# Editing a minibinder against the glycine cleavage system H protein

Target, the glycine cleavage system H protein: MNTPSNLKYAKSDEWFDPATGKVGITDFAQSQLSDIVFVEILVEEGEDITAGKPIASVESVKASAEIYAPASGKVSKVNQGVVEKPELINSDPFGEAWLIQLDGGTAGDLMDSSAYEADSASRAH

Starting minibinder: SSHLAKVIHYIMQLAVKSPELLPQIAKLFNRVMAKLAGKLTKKQIEKVHELFDEFMREATKVKRSEKDPEKMAAKIRKARDEKMKELREFLASQ

Predicted complex (target, then binder):
């Protein structure tokens, strides 16, 4: 599993980049879901959001997942590219498959990469 | 409409790739259609369900009757391509 050290991580398997304000789901999450065929972004550009609110949903053959905001802030951008190509979540979860970008994002209760690796490993089969 | 066709194509491609998962693919289709329904006309919803049901019946028949994995995938792919052609033609007429 890939867990970039520059990101912060939620227990619900979201990542937050404090440098860029981008948000996505982790390599662990996409691996548990398998092939993702549908992504819906539940928030709009300009919207103020609070950590813990639903921001997206994803569908795979294994499961449906709601994706929650790992930080509070204003949505500055929504990634239509991942809506058009949901498979990017499987192939490039930390790069092209970011979901939203927050302006002035204030992180919630997030883990660093080593804490997240320990947490996700305890949930792996 | 091009988004709808892409999504349905991706779901049918799962049947080509993993025909052992046909029941789960049917459940996935229903979940996705529930999320798309508010953005679709009644005619679009009915047509997509009709074509998907026809595809699933053919894919199920192929899985039961064709045991060579390569020939099975090719037959399911052909069924997908036929139904996707019909879907795209329907959407273009809307």
């Amino acid at each position: 599993m890939n867990t970039p050290s520059n990101l912060k991580y939620a227990k619900s398997d979201e990542w937050f980049d404090p440098a860029t304000g981008k948000v996505g789901i982790t390599d662990f999450a996409q691996s548990q879901l398998s092939d993702i065929v549908f992504v819906e972004i539940l928030v709009e550009e300009g919207e103020d959001i609070t950590a813990g609110k639903p921001i997206a949903s994803v569908e795979s053959v294994k499961a449906s997942a709601e994706i929650y905001a790992p930080a509070s802030g204003k949505v500055s951008k929504v990634n239509q590219g991942v809506v058009e190509k949901p498979e990017l979540i499987n192939s490039d979860p930390f790069g092209e498959a970011w979901l939203i970008q927050l302006d002035g994002g204030t992180a919630g209760d997030l883990m660093d990469s080593s804490a997240y690796e320990a947490d996700s490993a305890s949930r792996a089969h | 409409s091009s988004h709808l066709a892409k999504v349905i194509h991706y779901i049918m491609q799962l049947a080509v790739k993993s025909p052992e998962l046909l029941p789960q693919i049917a459940k996935l289709f229903n979940r996705v259609m529930a999320k798309l329904a508010g953005k679709l006309t009644k005619k679009q919803i009915e047509k997509v369900h009709e074509l998907f049901d026809e595809f699933m019946r053919e894919a199920t028949k192929v899985k039961r009757s064709e045991k060579d994995p390569e020939k099975m995938a090719a037959k399911i792919r052909k069924a997908r391509d036929e139904k996707m052609k019909e879907l795209r033609e329907f959407l273009a007429s809307q």

Everything said here about binding comes from computed structures, with nothing measured.

## Around target Asp35 and Glu59

The first mutant carried the binder edits p.Lys17Tyr and p.Ile25Val. Lys17 had formed a salt bridge with target Asp35, while Ile25 only grazed target Val61. The mutant came out behind in the prediction against the reference, the best design so far and at this point the starting sequence. Val25 still grazed Val61, but Tyr17 found no lasting partner, so the lost charge pair was the likelier cost. Edits were carried forward only when a mutant came out ahead.

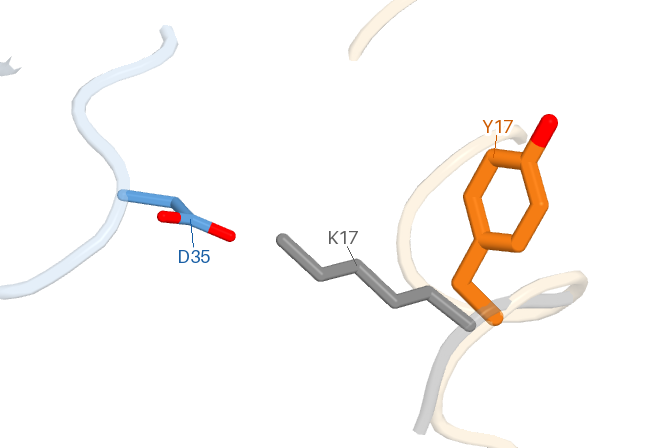
Close-up of p.Lys17Tyr, with the old side chain in gray, the new one in orange and target Asp35 in blue. In every panel, a dashed line is a polar contact in that particular model; only those that persist from model to model count as bonds in the text.

Next came p.Ile11Ser in helix 1, with p.Leu28Arg and p.Val32Ile in helix 2. Ile11 had rested on target Val37, Leu28 on target Val37, Glu59, Ser60 and Val61, and Val32 on target Phe38 and Glu59. The prediction put this mutant far behind, with no reliable placement on the target. A small hydroxyl and a charged side chain probably made poor covers for the target's valines.

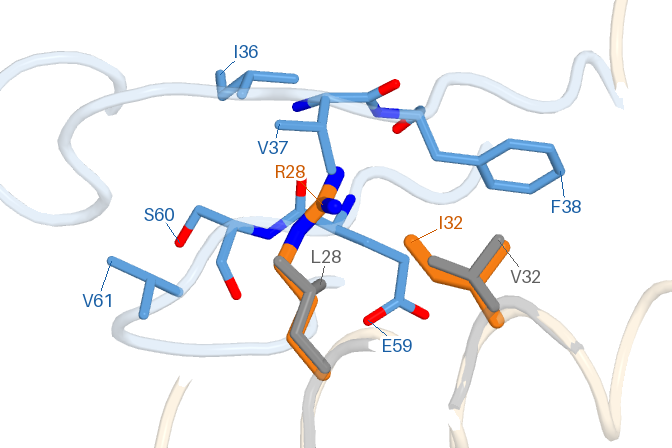
Edits p.Leu28Arg and p.Val32Ile, laid onto the reference's pose, with target Val37, Phe38, Glu59 and Val61.

Another mutant combined p.Leu14Met, p.Leu21Met and p.Lys35Leu. Leu14 had touched target Asp35 and Val37, and Leu21, in a loop, target Val61. Lys35 had lain along target Phe38 and Glu59, hydrogen-bonding to target Ser57 and forming a salt bridge with Glu59. The result came out far behind. Both methionines kept the old contacts, Met14 and binder Ile25 settled against Val61, and binder Lys39 paired with target Glu40. Leu35 retained the packing but neither polar bond, which plausibly outweighed those gains.

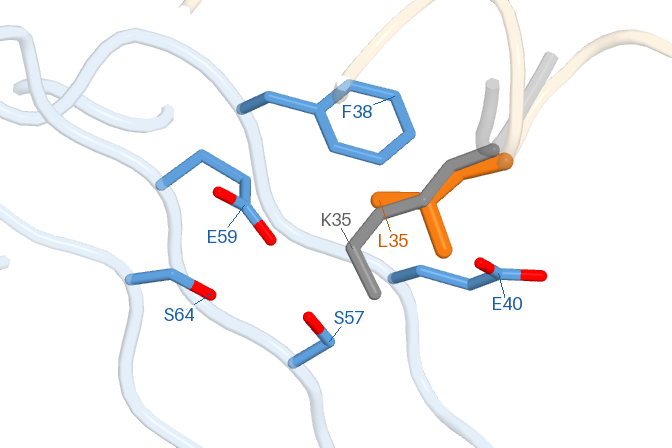
Edit p.Lys35Leu beside target Phe38, Glu40, Ser57 and Glu59.

## Along target Val37 and Phe38

The edits p.Ile11Leu, p.Leu28Phe and p.Leu36Tyr changed the binder's contacts with target Val37, the target's Glu59 to Val61 stretch and target Phe38, respectively. This mutant fell far behind in the prediction and could not be docked with confidence. The new side chains were all largely nonpolar, suggesting that shape mattered too, since rigid rings need room that a leucine does not.

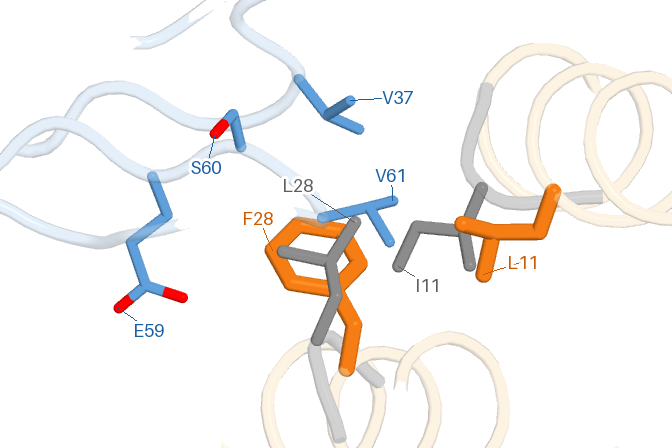
Edits p.Leu28Phe and p.Ile11Leu with target Val37, Glu59, Ser60 and Val61.

Helix 2 then received p.Gln24Arg, p.Arg31Tyr and p.Leu36Ile. Gln24 had brushed target Val61, and Leu36 had leaned on target Phe38. Arg31 had lain against target Glu59 and Ser64, with a salt bridge to Glu59 and a hydrogen bond to the backbone of target Ser60. The mutant came out far behind, its position on the target uncertain. Tyrosine could not supply arginine's positive charge, a reasonable suspect, though the other edits may have contributed.

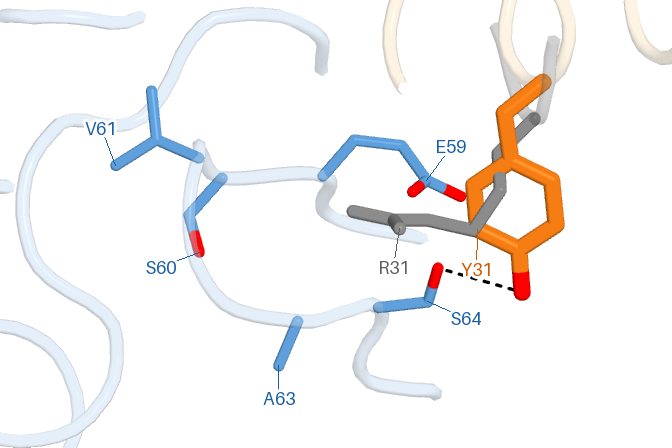
Edit p.Arg31Tyr near target Glu59, Ser60 and Ser64.

With p.Val7Ala, p.Lys17Glu and p.Leu36Met, the changes fell on binder Val7 and Leu36, both against target Phe38, and on the lysine paired with target Asp35. The prediction placed the mutant behind the reference. Met36 held its contact and binder His3 reached target Phe38 and Val83, but Ala7 hardly met the ring, and Glu17 put a negative charge beside Asp35. Thinner packing and repulsion probably both counted.

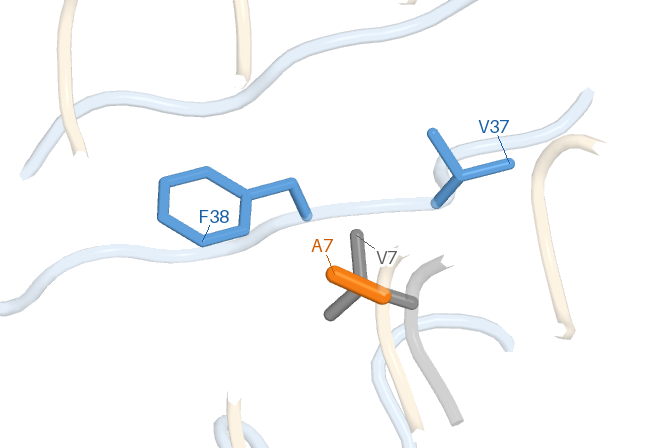
Edit p.Val7Ala with target Val37 and Phe38.

## Binder positions 10, 14 and 28

Helix 1 took p.Tyr10Leu and p.Leu14His. Tyr10 had covered target Val37 and hydrogen-bonded to target Glu87, while Leu14 had touched target Asp35 and Val37. This mutant came out ahead in the prediction and became the reference, with both edits kept. Leu10 still covered Val37, His14 shifted to target Val61, and binder Lys6 gained a salt bridge with Glu87. Removing the tyrosine may have opened Glu87 to a charged partner, although neither edit was tested alone.

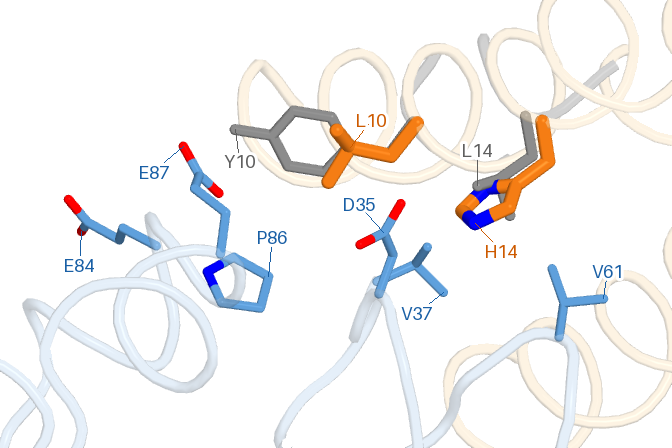
Edits p.Tyr10Leu and p.Leu14His with target Asp35, Val37, Val61 and Glu87.

On that background came p.Ile11Tyr, p.Leu28Ala and p.Lys35Leu. Ile11 and Leu28 had shared target Val37, and Lys35 had contacted target Phe38, Ser57 and Glu59. The mutant landed far behind, and no dependable complex emerged. Alanine presumably left a gap where Leu28 had reached across to target Val61, tyrosine added bulk, and leucine could not replace the lysine's polar bonds.

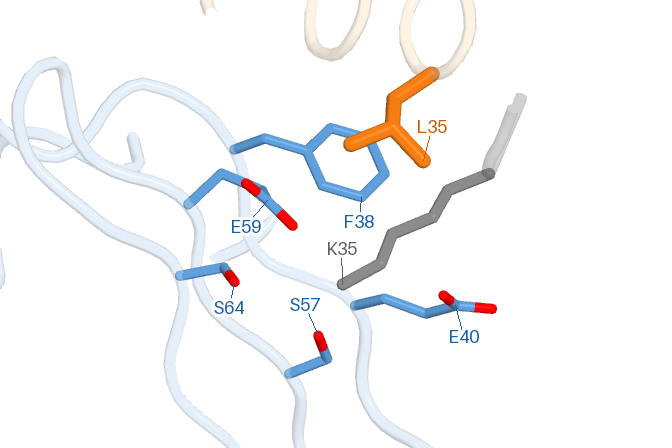
Edit p.Lys35Leu among target Phe38, Ser57 and Glu59.

The set p.Lys17Glu, p.Leu28Val and p.Lys35Glu replaced the lysines paired with target Asp35 and Glu59 and shortened the leucine spanning target Val37 and Val61. It came out far behind in the prediction, without a trustworthy binding position. Glutamates facing acidic residues would be expected to turn attraction into repulsion, and valine had less reach than leucine.

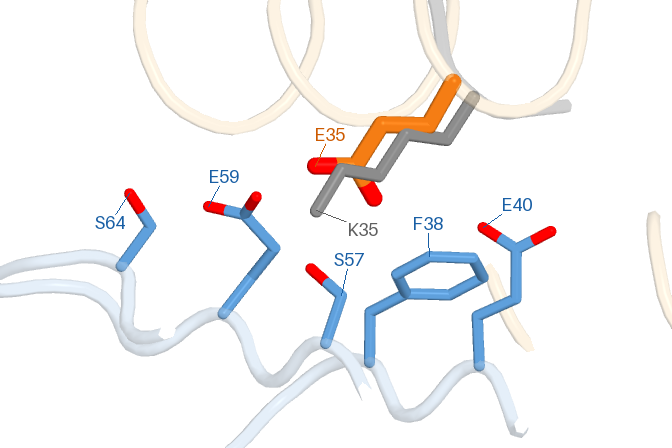
Edit p.Lys35Glu with target Glu40, Ser57 and Glu59.

Two leucines touching target Val37 were changed by p.Leu10Ser and p.Leu28Tyr, the second also a neighbor of target Glu59, Ser60 and Val61. Far behind was where the prediction put this mutant, whose docking remained unresolved. Serine likely covered too little of Val37, while tyrosine may have crowded the space that leucine had filled.

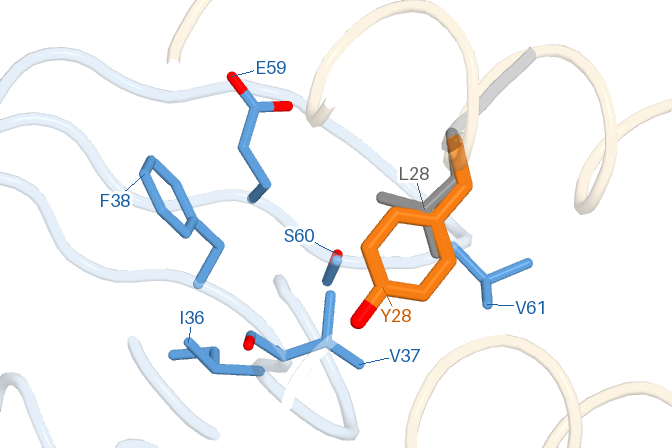
Edit p.Leu28Tyr, superposed on the reference's pose, with target Val37, Glu59, Ser60 and Val61.

The following mutant held p.Ile11Asn, p.His14Tyr and p.Gln24Glu. Ile11 had sat on target Val37 and His14 on target Val61, which Gln24 only skimmed. It came out far behind. Tyr14 touched both Val61 and target Asp35, and Glu24 remained marginal, but Asn11 almost lost Val37. Weaker nonpolar cover there was a plausible cause, as was extra negative charge near an acidic surface.

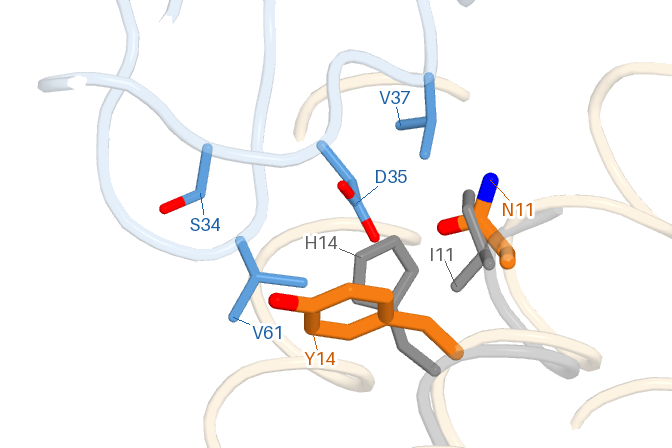
Edits p.His14Tyr and p.Ile11Asn with target Asp35, Val37 and Val61.

## The loop and the periphery

Neither binder His9 in helix 1 nor Val62 in helix 3 had a persistent target contact when p.His9Phe and p.Val62Ile were tried. The mutant came out about level with the reference, and the edits were not kept. Phe9 and Ile62 also stayed clear of the target, consistent with the lack of change.

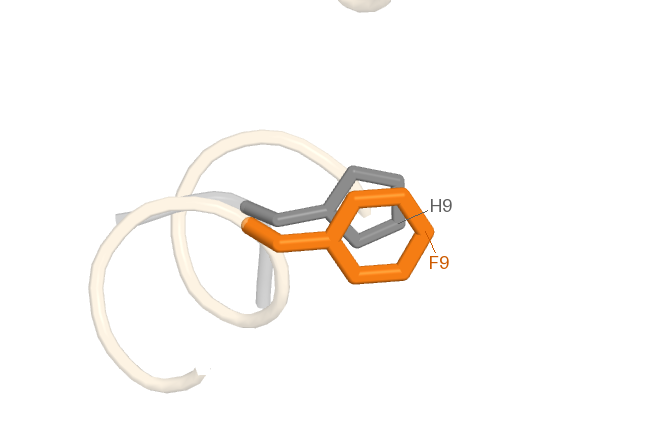
Edit p.His9Phe, with no target residue close enough to draw.

Then p.His14Leu restored the original leucine, alongside p.Leu21Phe and p.Glu86Lys. His14 had touched target Val61, Leu21 now only brushed it, and binder Glu86, in helix 4, had no stable target contact. The prediction put this mutant ahead, making it the reference with all three edits. Leu14 regained target Asp35 and Val37, Phe21 merely grazed Val61, and Lys86 made no lasting contact. Renewed cover of Val37 was the most visible explanation, though the more positive overall charge might also have helped.

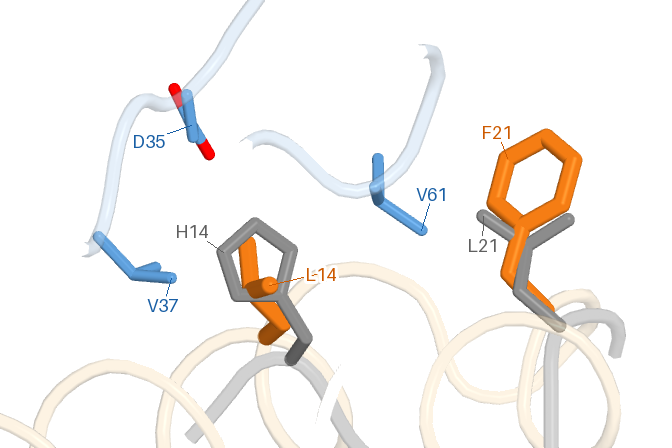
Edits p.His14Leu and p.Leu21Phe with target Asp35, Val37 and Val61.

The pair p.His9Phe and p.Val62Ile, both away from the target, returned with p.Phe21Leu, which replaced the ring grazing target Val61. This mutant came out ahead, and all three edits passed into the reference. Leu21 nestled against Val61, while Phe9 and Ile62 again had no steady partner. Since that pair had made little difference before, the better fit of Leu21 was the likeliest reason, although the background had changed in between.

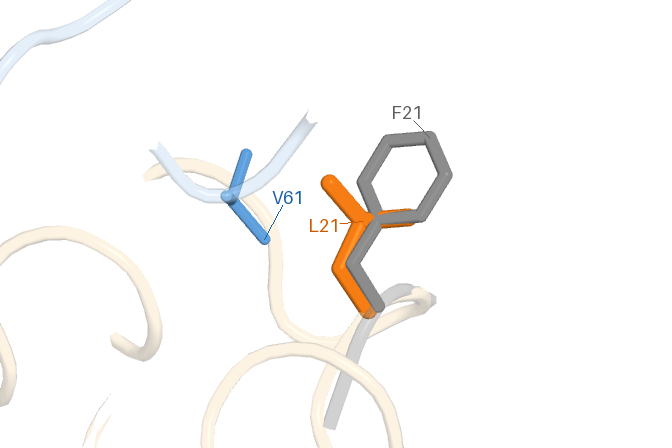
Edit p.Phe21Leu next to target Val61.

## The helices over target Val37

The edits p.Leu10Ile and p.Leu14Pro replaced a leucine now touching target Val37 and Pro86 and another touching target Asp35 and Val37. In the prediction the mutant came out far behind. Ile10 kept only Val37, Pro14 moved to target Val61, binder Ile11 lost Val37, and binder Lys17 lost its salt bridge. Binder Lys6 gained a hydrogen bond to the backbone of target Glu84, and binder Arg31 lay closer along target Glu59. Proline cannot donate a backbone hydrogen bond and probably distorted helix 1, which would explain the losses nearby.

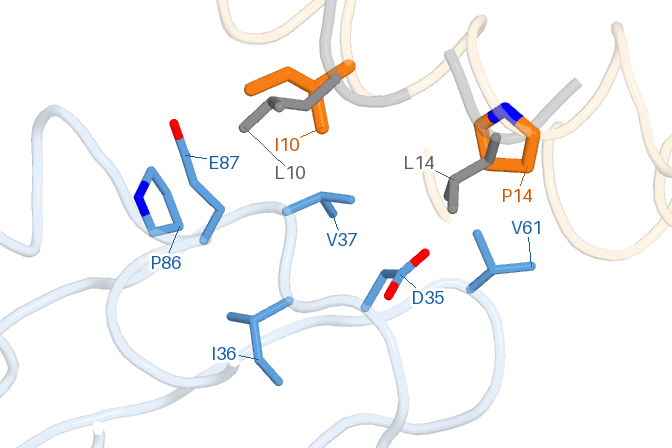
Edits p.Leu10Ile and p.Leu14Pro with target Asp35, Val37, Val61 and Pro86.

Amides entered through p.Ile11Gln and p.Leu14Asn, where both old residues had met target Val37 and Leu14 also target Asp35. The mutant finished behind the reference. Gln11 still lay against Val37, but Asn14 turned to target Val61, as histidine had. Polar amides were presumably poorer partners for valine's methyl groups than the side chains they replaced.

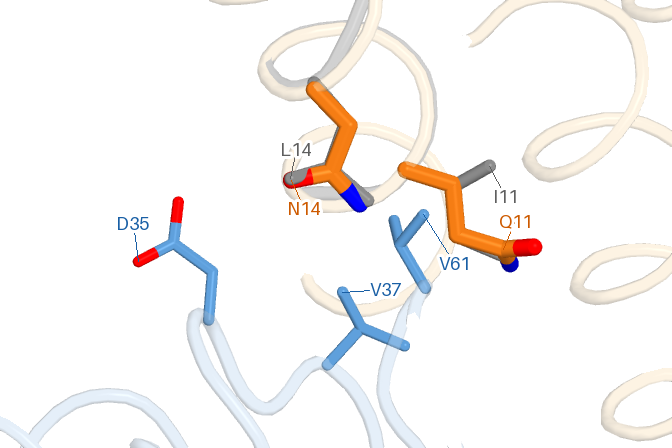
Edits p.Leu14Asn and p.Ile11Gln with target Asp35, Val37 and Val61.

A further mutant joined p.Leu10Phe, p.Leu14Val and p.Val32Tyr. The leucines had flanked target Val37, and Val32 had fitted against target Phe38 and Glu59. It came out far behind, and the prediction gave it no credible placement. Tyrosine may have been too large for the valine's space, and valine at 14 is both shorter than leucine and less suited to a helix.

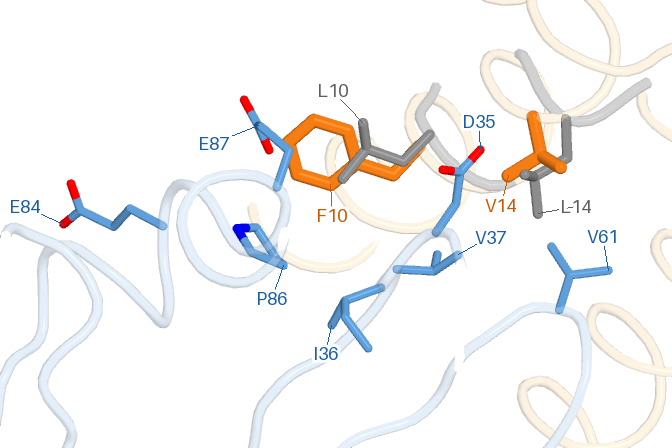
Edits p.Leu10Phe and p.Leu14Val with target Asp35, Val37 and Pro86.

With p.Ile11Phe and p.Lys35Arg, larger side chains replaced the isoleucine on target Val37 and the lysine on target Phe38, Ser57 and Glu59. The prediction left this mutant far behind. Phe11 kept Val37, and Arg35 preserved the polar bonds while adding a salt bridge to target Glu40. However, binder Leu14 slid from Val37 to target Val61, binder Leu21 lost Val61, and binder Arg31 lost its hydrogen bond to target Ser60. The added bulk seemed to have displaced neighboring contacts.

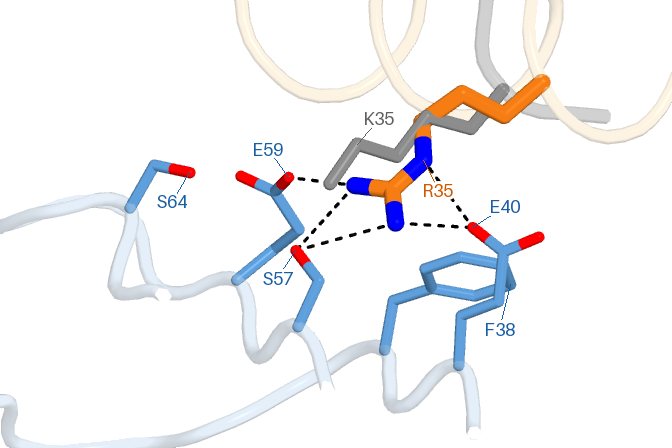
Edit p.Lys35Arg with target Phe38, Glu40, Ser57 and Glu59.

The edit p.Ile11Phe, again at target Val37, was also combined with p.Leu28Ile and p.Arg31Gln. Leu28 had spanned target Val37 and the Glu59 to Val61 stretch, and Arg31 had bonded to target Glu59 and Ser60. The mutant came out far behind. Phe11 stayed on Val37, but Ile28 retained only Val61, and Gln31 scarcely reached Glu59. Binder Leu14 again left Val37 for Val61, suggesting that the ring at 11 pushed it aside, on top of the losses in helix 2.

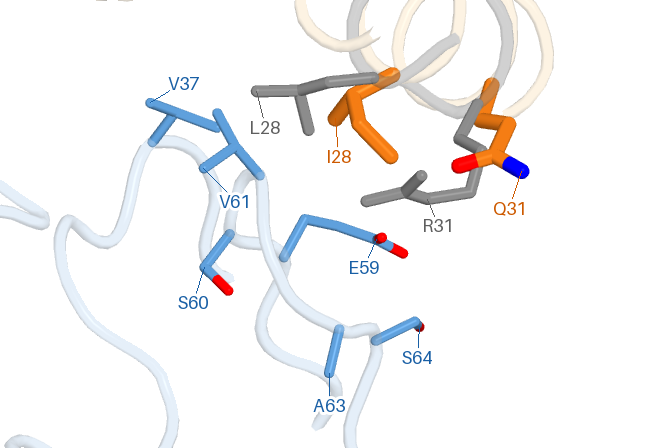
Edits p.Leu28Ile and p.Arg31Gln with target Val37, Glu59, Ser60 and Val61.

## The complex and the target's preferences

The best design overall: SSHLAKVIFLIMQLAVKSPELLPQIAKLFNRVMAKLAGKLTKKQIEKVHELFDEFMREATKIKRSEKDPEKMAAKIRKARDEKMKKLREFLASQ

It carried p.His9Phe, p.Tyr10Leu, p.Val62Ile and p.Glu86Lys, and came out far ahead of the start, with a confidently predicted interface. Only Leu10 among these touched the target, so contacts alone did not explain any contribution from the others.

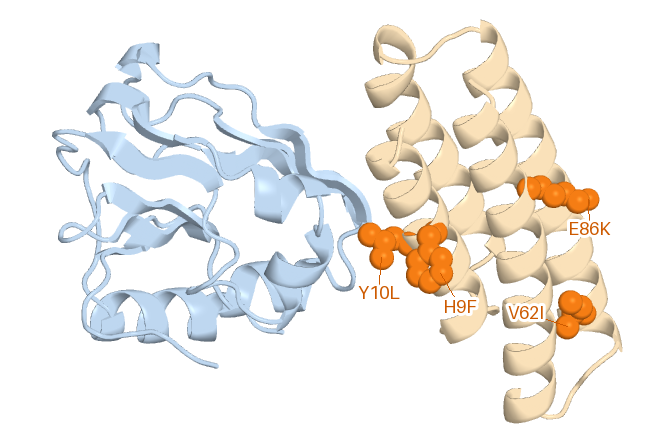
The final complex, target in pale blue and binder in pale orange, with side chains that differ from the start as orange spheres.

The predictions favored closely fitting aliphatic side chains over the target's nonpolar patch: binder Leu10, Ile11, Leu14 and Leu28 around target Val37, binder Val7, Val32 and Leu36 against target Phe38, and binder Leu21 and Leu28 on target Val61. Around that patch they favored positive charges, with binder Lys6 facing target Glu87, binder Lys17 facing target Asp35, and binder Arg31 and Lys35 facing target Glu59. Hydrogen bonds from binder His3, Arg31 and Lys35 to target Val83, Ser60 and Ser57, respectively, completed the modelled interface.

The predictions disfavored acidic or neutral replacements at binder positions 17, 31 and 35, proline within helix 1, and rings or polar groups at 11 and 28. Every mutant that changed position 11, 28 or 35 came out behind, though always with other edits present. Positions 10 and 14 tolerated some change, and leucine at both served best in the modelled designs.